The target is a Toprim domain-containing protein from Bacillaceae.

Target sequence: MEVESLPQVLIVEGKQDRKKIEKVLANKEEIICTYGTLSAFALDELIDEYMLFDRDVFIFTDTDDPGKKLRKLLNQELSHAENLFIDPKYRQVEDTPEYVLASILQSANFNVKIDYLKGSERDARN

Starting nanobody binder, numbered sequentially like the target: QVQLVESGGGLVQAGDSLRLSCAASGRTDSLRTMAWFRQAPGKEREFVAAILLSRGSTYYADSVRGRFTISKDNAKNTVNLRMNSLKSEDTAIYYCAAKGRSSPGYGLDPDDFSYWGQGTQVTVSS

Backbone model:
């Protein structure tokens, strides 16, 4: 007898991060926005609402100081979570070029839109 | 809709114990968190204790930690607050509050709670 697992989920900081990632993904993925810093209680509520102990979790927060603090808190509670990082030169997920995001997401086995693979190929298709 | 009804308040001596109960009715399957807040005359409503209904995780204000215990009775849709070693500073109206799943607010701000009881008076004489 099979036990169905819950779908994977990404955690990002804000709406603009989510929008940018959604633009690049080929499949509809559940993306949770935290909207900044979480207290321990607020994180426990988030974990409960989204059943995060029972799901494959991908942490994709910014590389600035607030993003690093959030990532540390999330990893302390979600030891099974996989971490995705942008190059610090971009600072924020929302400021990262789509072809860069696509490469990161594809390397983590997300399905990405072919239009965003290899930036020169996307430009050639315009 | 959810209705909350507190009971168990009263007049006690410093050092005594008291047990408050909050009975929830209506669409209680939609609730994520139940909590107790209190309000002394001339003061803002303040957080006392909270419980996540799914897992039973509990959280306490520093002023009551070690003296108060929040618990739930799953069979009765009831949340209790056992208050030990009461002090005159604990004198207040105690409110039961709840918030539902998918609430946009995480945390212990009173504004994040959608459902409130009428309150029950606890008076601790020195």
């Amino acid at each position: 007898m099979e036990v169905e697992s819950l779908p994977q989920v990404l955690i990002v900081e804000g709406k603009q991060d989510r929008k940018k990632i959604e633009k690049v993904l080929a499949n509809k993925e559940e993306i949770i926005c935290t909207y900044g810093t979480l207290s321990a209680f607020a994180l426990d509520e988030l974990i409960d609402e989204y059943m995060l102990f029972d799901r494959d979790v991908f942490i994709f927060t910014d590389t600035d100081d607030p993003g690093k603090k959030l990532r540390k808190l999330l990893n302390q509670e979600l030891s099974h979570a996989e971490n995705l990082f942008i190059d610090p030169k971009y600072r924020q997920v929302e400021d990262t070029p789509e072809y860069v995001l696509a490469s990161i997401l594809q390397s983590a086995n997300f399905n990405v839109k072919i239009d965003y693979l290899k930036g020169s190929e996307r430009d050639a298709r315009n | 809709q959810v209705q909350l009804v507190e009971s168990g308040g009263g007049l006690v001596q410093a050092g005594d114990s008291l047990r408050l109960s909050c009975a929830a009715s209506g669409r209680t399957d939609s609730l994520r968190t139940m909590a107790w807040f209190r309000q002394a005359p001339g003061k803002e409503r303040e957080f006392v204790a909270a419980i996540l209904l799914s897992r039973g995780s509990t959280y306490y204000a520093d002023s009551v930690r070690g003296r108060f215990t929040i618990s739930k009775d799953n069979a009765k849709n009831t949340v209790n607050l056992r208050m030990n070693s009461l002090k005159s500073e604990d004198t207040a109206i105690y409110y039961c509050a709840a918030k539902g799943r998918s609430s946009p607010g995480y945390g212990l701000d009173p504004d994040d709670f959608s459902y409130w009881g009428q309150g029950t008076q606890v008076t601790v004489s020195s």

Every structure described here, and every gain or loss in binding, is a computational estimate rather than a measurement.

The first round applies D29S/K99R to the starting design, which serves as the template, or best design so far. The binder's Asp29 (CDR1) has no lasting target contact, while its Lys99 (CDR3) forms a salt bridge with target Glu45. Could these edits strengthen binding?

No, they likely reduce it, and the template stays. The variant cannot be placed reliably on the target. Arginine keeps the positive charge, but its broader tip may fit poorly beside Glu45; the edit at 29 could also be responsible.

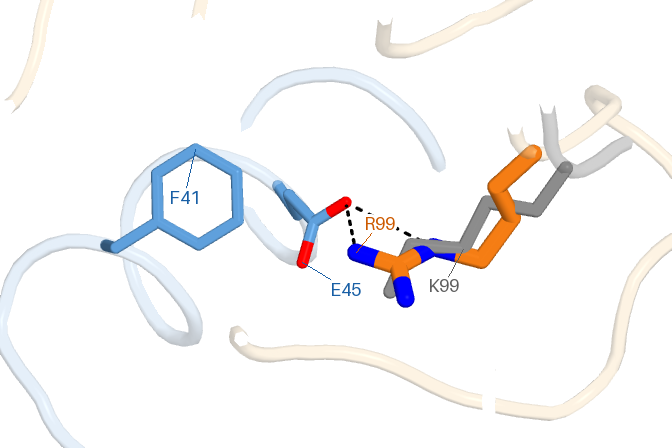
K99R near target Phe41 and Glu45, with the old side chain in gray, the new one in orange and target residues in blue. These views use one predicted model apiece and draw its polar contacts as dashes; the text counts only contacts that most of the models share.

In CDR2, the binder's Ser54 hydrogen-bonds to target Asp48, and its Arg55 forms salt bridges with target Asp44 and Asp48. Is complex formation favoured or disfavoured by S54Y/R55W?

Favoured, by prediction, and this becomes the template. Tyr54 lies against target Asp48 and Met51, Trp55 against Ile47, Asp48, Met51 and Phe53, and both hydrogen-bond to Asp48 through their backbones. Burying this hydrophobic patch probably outweighs the lost salt bridges and weaker packing on target Phe41, though neither ring can be credited alone.

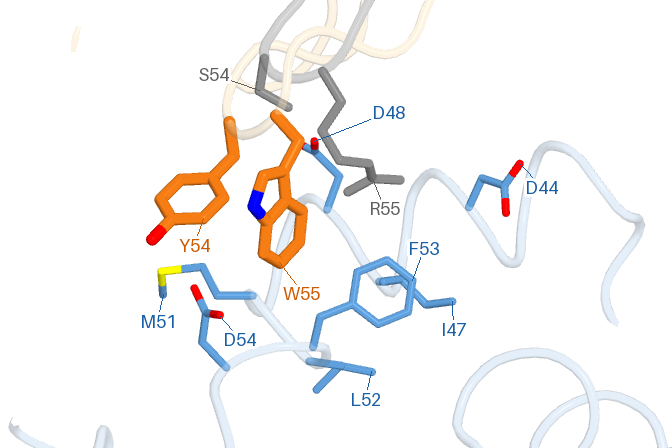
S54Y/R55W with target Asp44, Ile47, Asp48, Met51 and Phe53.

The binder's Arg32 (CDR1) now rests against target Glu49, and its Leu53 (CDR2) grazes target Asp48. How would you characterise the binding outcome of R32D/L53Y?

Greatly impaired binding is predicted, so the template is kept. No dependable binding arrangement emerges. Asp32 would bring a negative charge to an acidic helix, making repulsion plausible, although the bulk of Tyr53 may contribute.

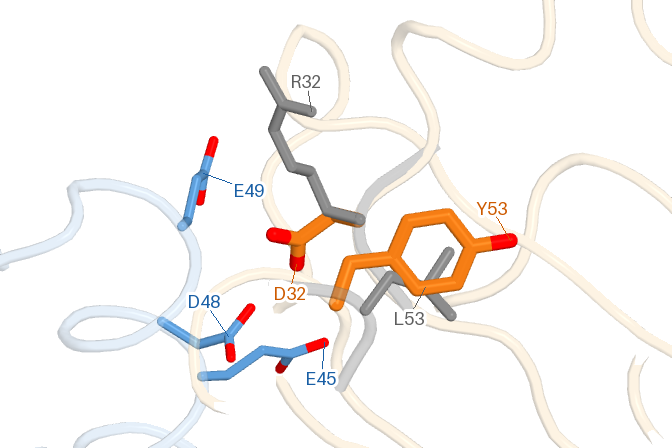
R32D/L53Y with target Glu45, Asp48 and Glu49.

The binder's Gly56 (CDR2) only brushes target Asp48, as its Arg101 (CDR3) does target Glu49. Could G56I/R101L boost binding?

No, it likely reduces binding sharply, and both edits are dropped. The model settles on no clear complex. Such light contacts explain little, but the loop may need glycine's flexibility, or the acidic surface may favour arginine's charge even at a distance.

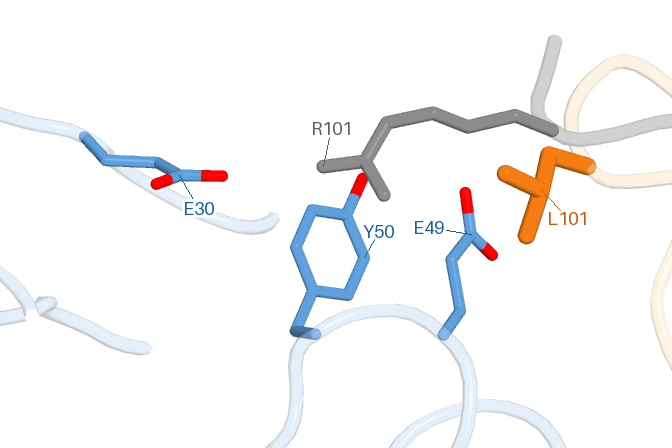
R101L with target Glu30, Glu49 and Tyr50.

The next round, W55G/R101F, replaces the binder's Trp55, which covers the target's hydrophobic patch, and Arg101, at the fringe of target Glu49. Is complex formation favoured or disfavoured?

Strongly disfavoured in the model, leaving the template in place. The variant's position on the target is uncertain. Glycine has no side chain to cover Ile47, Met51 and Phe53, and phenylalanine removes a positive charge; either could be costly.

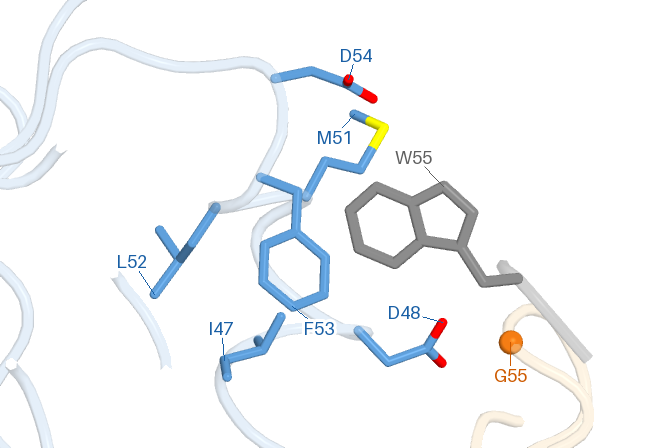
W55G with target Ile47, Asp48, Met51 and Phe53.

The binder's Leu52 (CDR2) lies across target Phe41, Asp44, Glu45 and Asp48, while its Tyr54 meets Asp48 and Met51. What binding outcome would you expect from L52H/Y54L?

Much weaker predicted binding, so the template stands. His52 keeps only Glu45 and Asp48, and Leu54 only its packing on Asp48. Binder residues 54 and 55 both lose Met51 and their backbone bonds to Asp48. New contacts, including a salt bridge from binder Arg32 to Asp48, apparently cannot make up for a poorly seated CDR2.

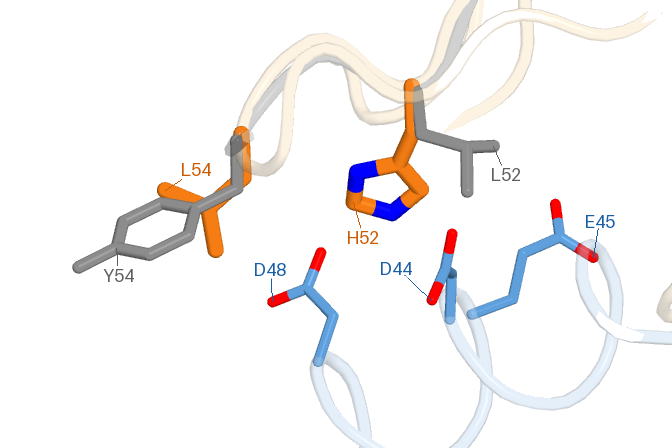
L52H/Y54L with target Asp44, Glu45 and Asp48.

The binder's Tyr54 packs against target Asp48 and Met51, and its Leu108 (CDR3) against target Phe41. Could Y54H/L108H improve binding?

No, a large loss is predicted, and neither edit is kept. His108 still meets Phe41, but His54 retains only packing on Asp48. Again, binder Trp55 loses Met51 and its backbone bond to Asp48. That recurrence suggests Tyr54 helps seat its neighbour, although the more polar residue at 108 may also hurt.

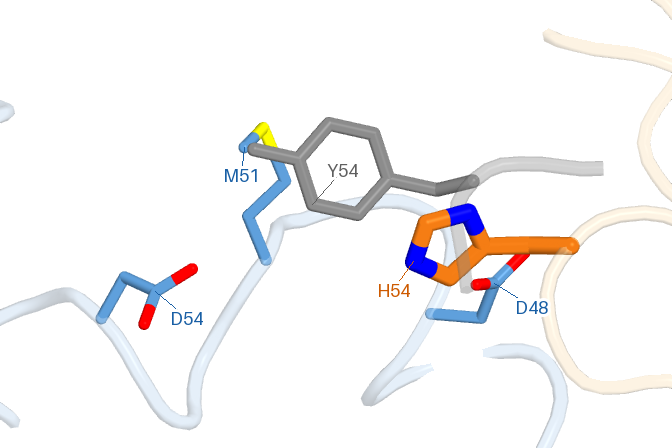
Y54H with target Asp48, Met51 and Asp54.

In CDR1, the binder's Arg32 leans on target Glu49 and its Thr33 hydrogen-bonds to target Glu45. Does R32Y/T33V favour or disfavour complex formation?

It is predicted to disfavour it heavily, and the template is unchanged. No trustworthy complex is obtained. Valine has threonine's shape without its hydroxyl, and tyrosine lacks arginine's charge, so the pair probably leaves these glutamates short of partners.

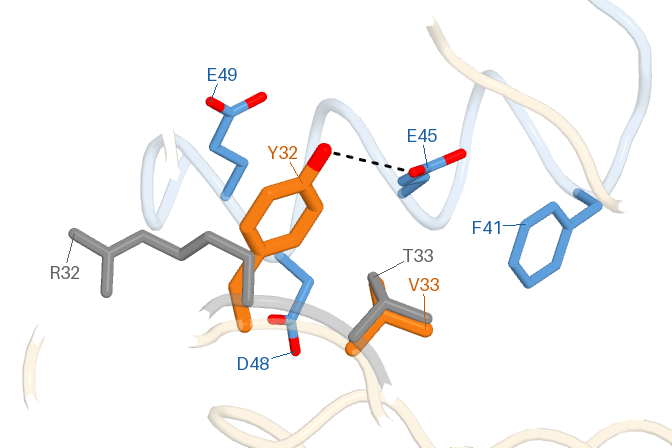
R32Y/T33V with target Phe41, Glu45, Asp48 and Glu49.

The binder's Leu52 sits against the target helix from Phe41 to Asp48, and its Gly107 (CDR3) makes a backbone hydrogen bond to target Glu45. How would you characterise the outcome of L52F/G107A?

Severely impaired binding is expected, and both edits are discarded. The binder finds no well-defined place on the target. Both edits add bulk close to the helix, so crowding is possible, and alanine may also restrict a turn that glycine allows.

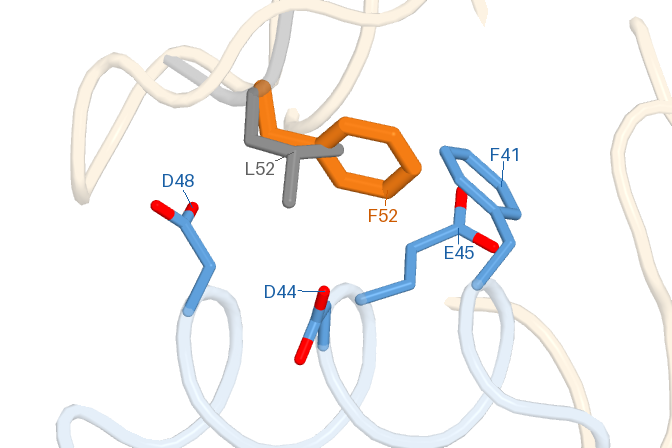
L52F with target Phe41, Asp44, Glu45 and Asp48.

This round, W55L/G107N, changes the binder's Trp55, on target Ile47, Asp48, Met51 and Phe53, and Gly107, whose backbone bonds to target Glu45. Could it tighten binding?

No, binding likely falls steeply, so the template remains. The modelled complex is too uncertain to read. Leucine is hydrophobic but may be too small for the patch, while asparagine may distort CDR3.

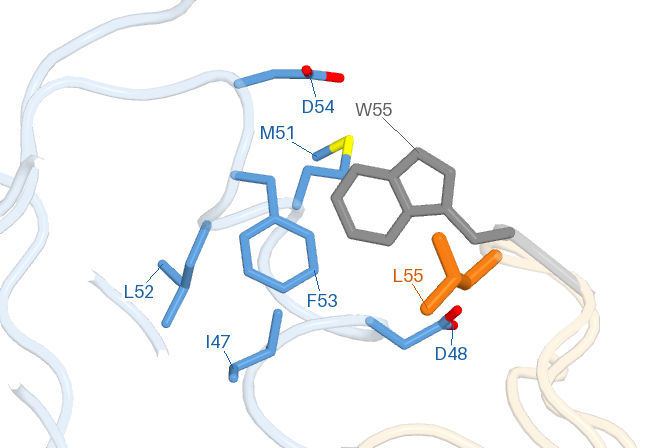
W55L with target Ile47, Asp48, Met51 and Phe53.

With the binder's Arg32 against target Glu49 and its Trp55 spanning the hydrophobic patch, is complex formation favoured or disfavoured by R32T/W55I?

Markedly disfavoured, the prediction says, and the template is retained. Thr32 hardly reaches Asp48 and Glu49, and binder Thr33 loses its bond to Glu45. Ile55 meets Asp44, Asp48 and Phe53 but misses Ile47 and Met51. Although binder Tyr54 gains contact with target Asp54, the shorter side chains seem to give up too much.

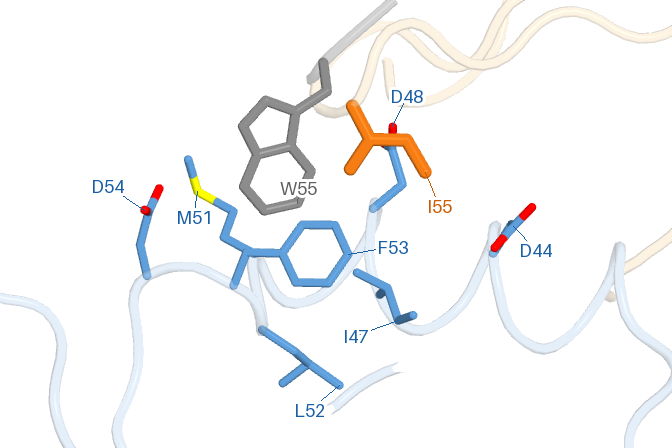
W55I with target Asp44, Ile47, Asp48, Met51 and Phe53.

The binder's Arg32 touches target Glu49, whereas its Gly100 (CDR3) makes no consistent target contact. What is the binding outcome of R32K/G100P?

Improved binding is predicted, and the variant takes over as the template. Lys32 packs against Glu45 and Glu49 and forms a salt bridge with Glu49, suggesting that it places its charge better than arginine does. Pro100 stays off the target but may stiffen the loop, so the credit cannot be divided.

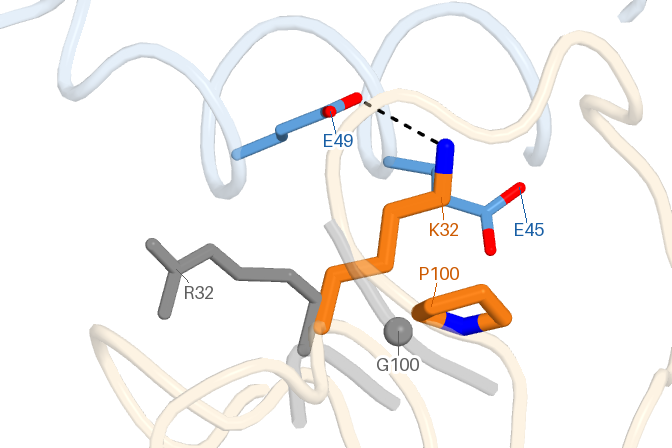
R32K/G100P with target Glu45 and Glu49.

In this template the binder's Arg101 hydrogen-bonds to the backbone of target Glu49, and the backbone of its Gly107 bonds to target Glu45. Could R101G/G107P boost binding?

No, it likely weakens binding greatly, and the edits are set aside. No convincing placement results. Glycine removes the side chain that reaches Glu49, while proline has no backbone NH to donate and constrains the turn. Either change might unsettle CDR3.

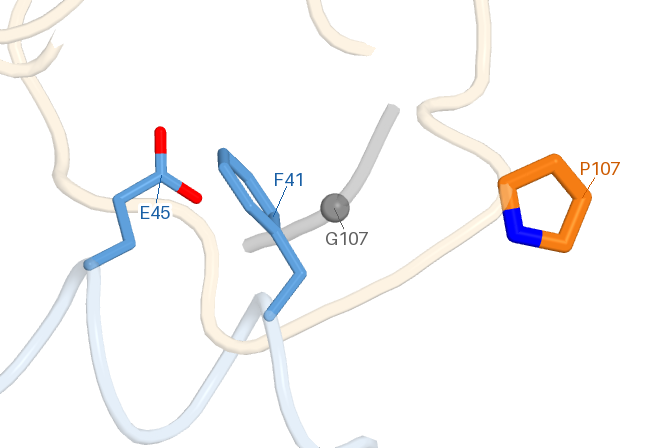
G107P with target Phe41 and Glu45.

The binder's Trp55 still covers the patch around target Met51, and its Gly107 still bonds to target Glu45. Is complex formation favoured or disfavoured by W55R/G107N?

Strongly disfavoured by the calculation, so the template holds. Arg55 regains salt bridges with Asp44 and Asp48 and touches Ile47 and Phe53, but loses Met51 and the backbone bond to Asp48. Asn107 merely skims Phe41 and Glu45. Salt bridges seem a poor substitute for tryptophan's broad face, though Asn107 may account for the loss too.

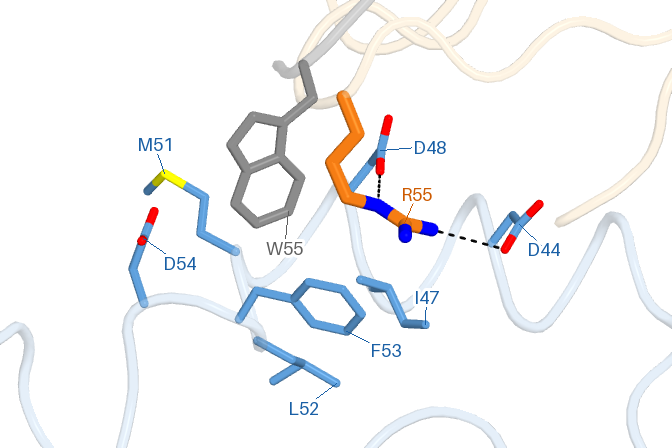
W55R with target Asp44, Ile47, Asp48, Met51 and Phe53.

In CDR3, the binder's Ser102 makes a backbone hydrogen bond to target Glu49. Its Tyr106 packs against target Ala42, Glu45, Leu46 and Glu49, and hydrogen-bonds to Glu49. How would you characterise the outcome of S102G/Y106K?

Binding is predicted to improve, making this the new template. Gly102 preserves the backbone bond. Lys106 leaves the helix for the preceding target loop, hydrogen-bonding to the backbone of Thr34, Tyr35 and Thr37 and packing on Leu38, while binder Gly107 loses its bond to Glu45. Lysine's amino group suits backbone carbonyls, which may explain the gain, though Gly102 could help the loop adjust.

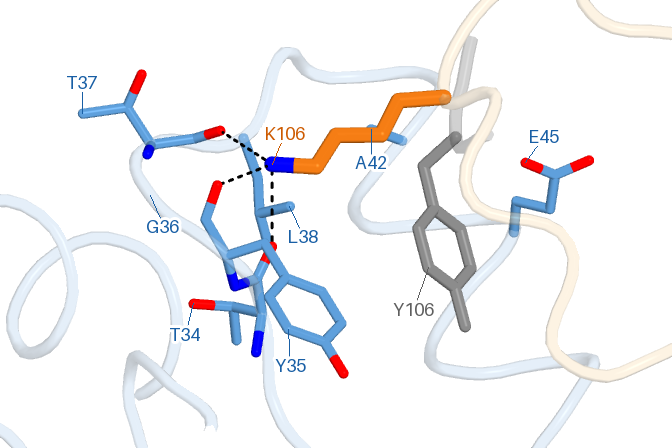
Y106K with target Thr34, Tyr35, Thr37, Leu38, Ala42 and Glu45.

The binder's Gly107 now just grazes target Phe41, and its Leu108 packs against the same ring. Could G107R/L108I strengthen binding?

No, a steep drop is likely, and the template is unchanged. The model cannot position this variant with confidence. Arginine may be too large for the turn, and isoleucine's branch next to the backbone may alter the fit against Phe41.

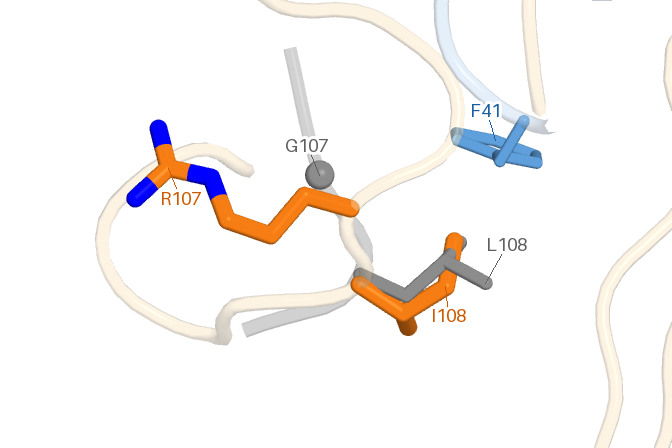
G107R/L108I with target Phe41.

The binder's Lys32 forms a salt bridge with target Glu49, and its Arg101 bonds to that residue's backbone. Does K32N/R101N favour or disfavour complex formation?

It disfavours it strongly in the prediction, and neither edit carries forward. The binding mode is left unresolved. Asparagine can hydrogen-bond but is short and neutral, so the pair probably sacrifices both reach and attraction to the acidic helix.

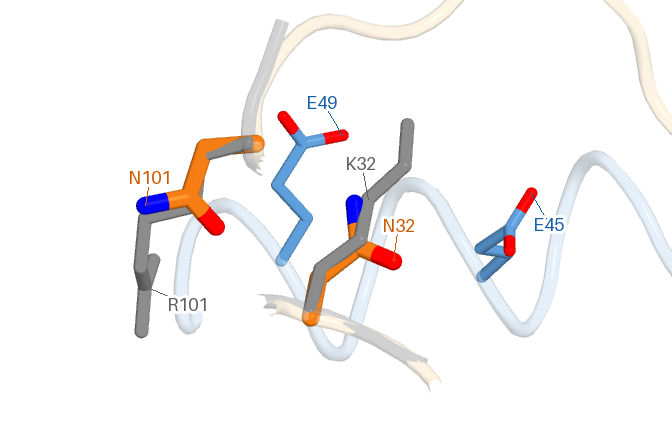
K32N/R101N with target Glu45 and Glu49.

The binder's Leu52 contacts target Phe41, Asp44, Glu45 and Asp48, and its Tyr54 contacts Asp48 and Met51. What binding outcome follows from L52D/Y54Q?

Greatly impaired binding is predicted, so the template stays. No credible complex forms in the model. Asp52 would sit among acidic side chains and probably be repelled, while glutamine offers no ring to lay against Met51.

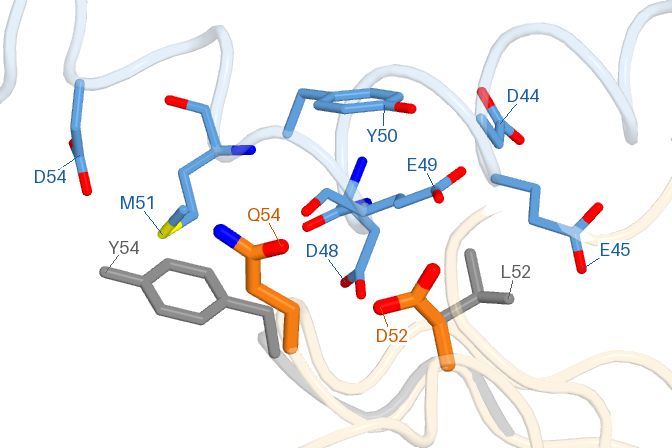
L52D/Y54Q with target Asp44, Glu45, Asp48 and Met51.

The best design overall carries S54Y/R55W, R32K/G100P and S102G/Y106K. It is predicted to bind far better than the starting nanobody, with a confidently modelled interface.

Final sequence: QVQLVESGGGLVQAGDSLRLSCAASGRTDSLKTMAWFRQAPGKEREFVAAILLYWGSTYYADSVRGRFTISKDNAKNTVNLRMNSLKSEDTAIYYCAAKPRGSPGKGLDPDDFSYWGQGTQVTVSS

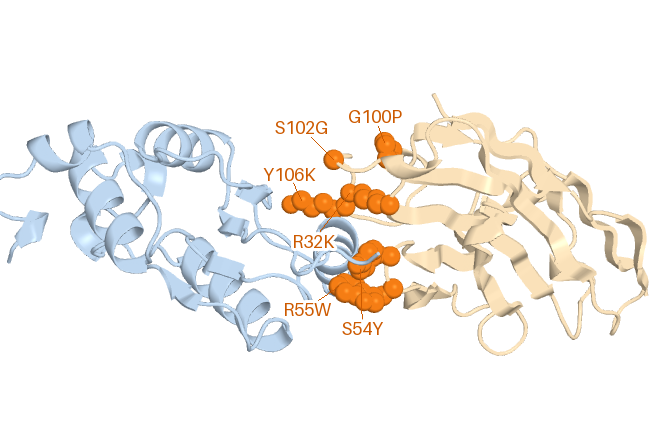
The final complex, with the target in pale blue, the binder in pale orange and side chains that differ from the start as orange spheres.

The predictions favour a binder that covers the target's hydrophobic spots while giving its acidic helix polar partners. In CDR2, that means large aromatics, Tyr54 and Trp55, over the patch formed by target Ile47, Met51 and Phe53, with backbone hydrogen bonds to Asp48. Binder Leu52, Tyr59 and Leu108 supply the packing on target Phe41, and Tyr59 also bonds to Asp44.

Target Glu45 and Glu49 appear to want long, positive side chains and hydrogen-bond donors. Binder Lys99 and Thr33 serve Glu45, while Lys32, Arg101 and the backbone of Gly102 serve Glu49. Binder Lys106 extends the interface to the backbone of the target loop from Thr34 to Thr37.

Because the edits come in pairs, the cautions for single positions are inferences. The predictions argue against acidic residues facing the helix, neutral replacements at binder positions 32 and 101, smaller side chains at 54 and 55, and polar or bulkier ones at 52. They also favour leaving Gly107 alone, since every variant that gives it a side chain is computed to bind far worse.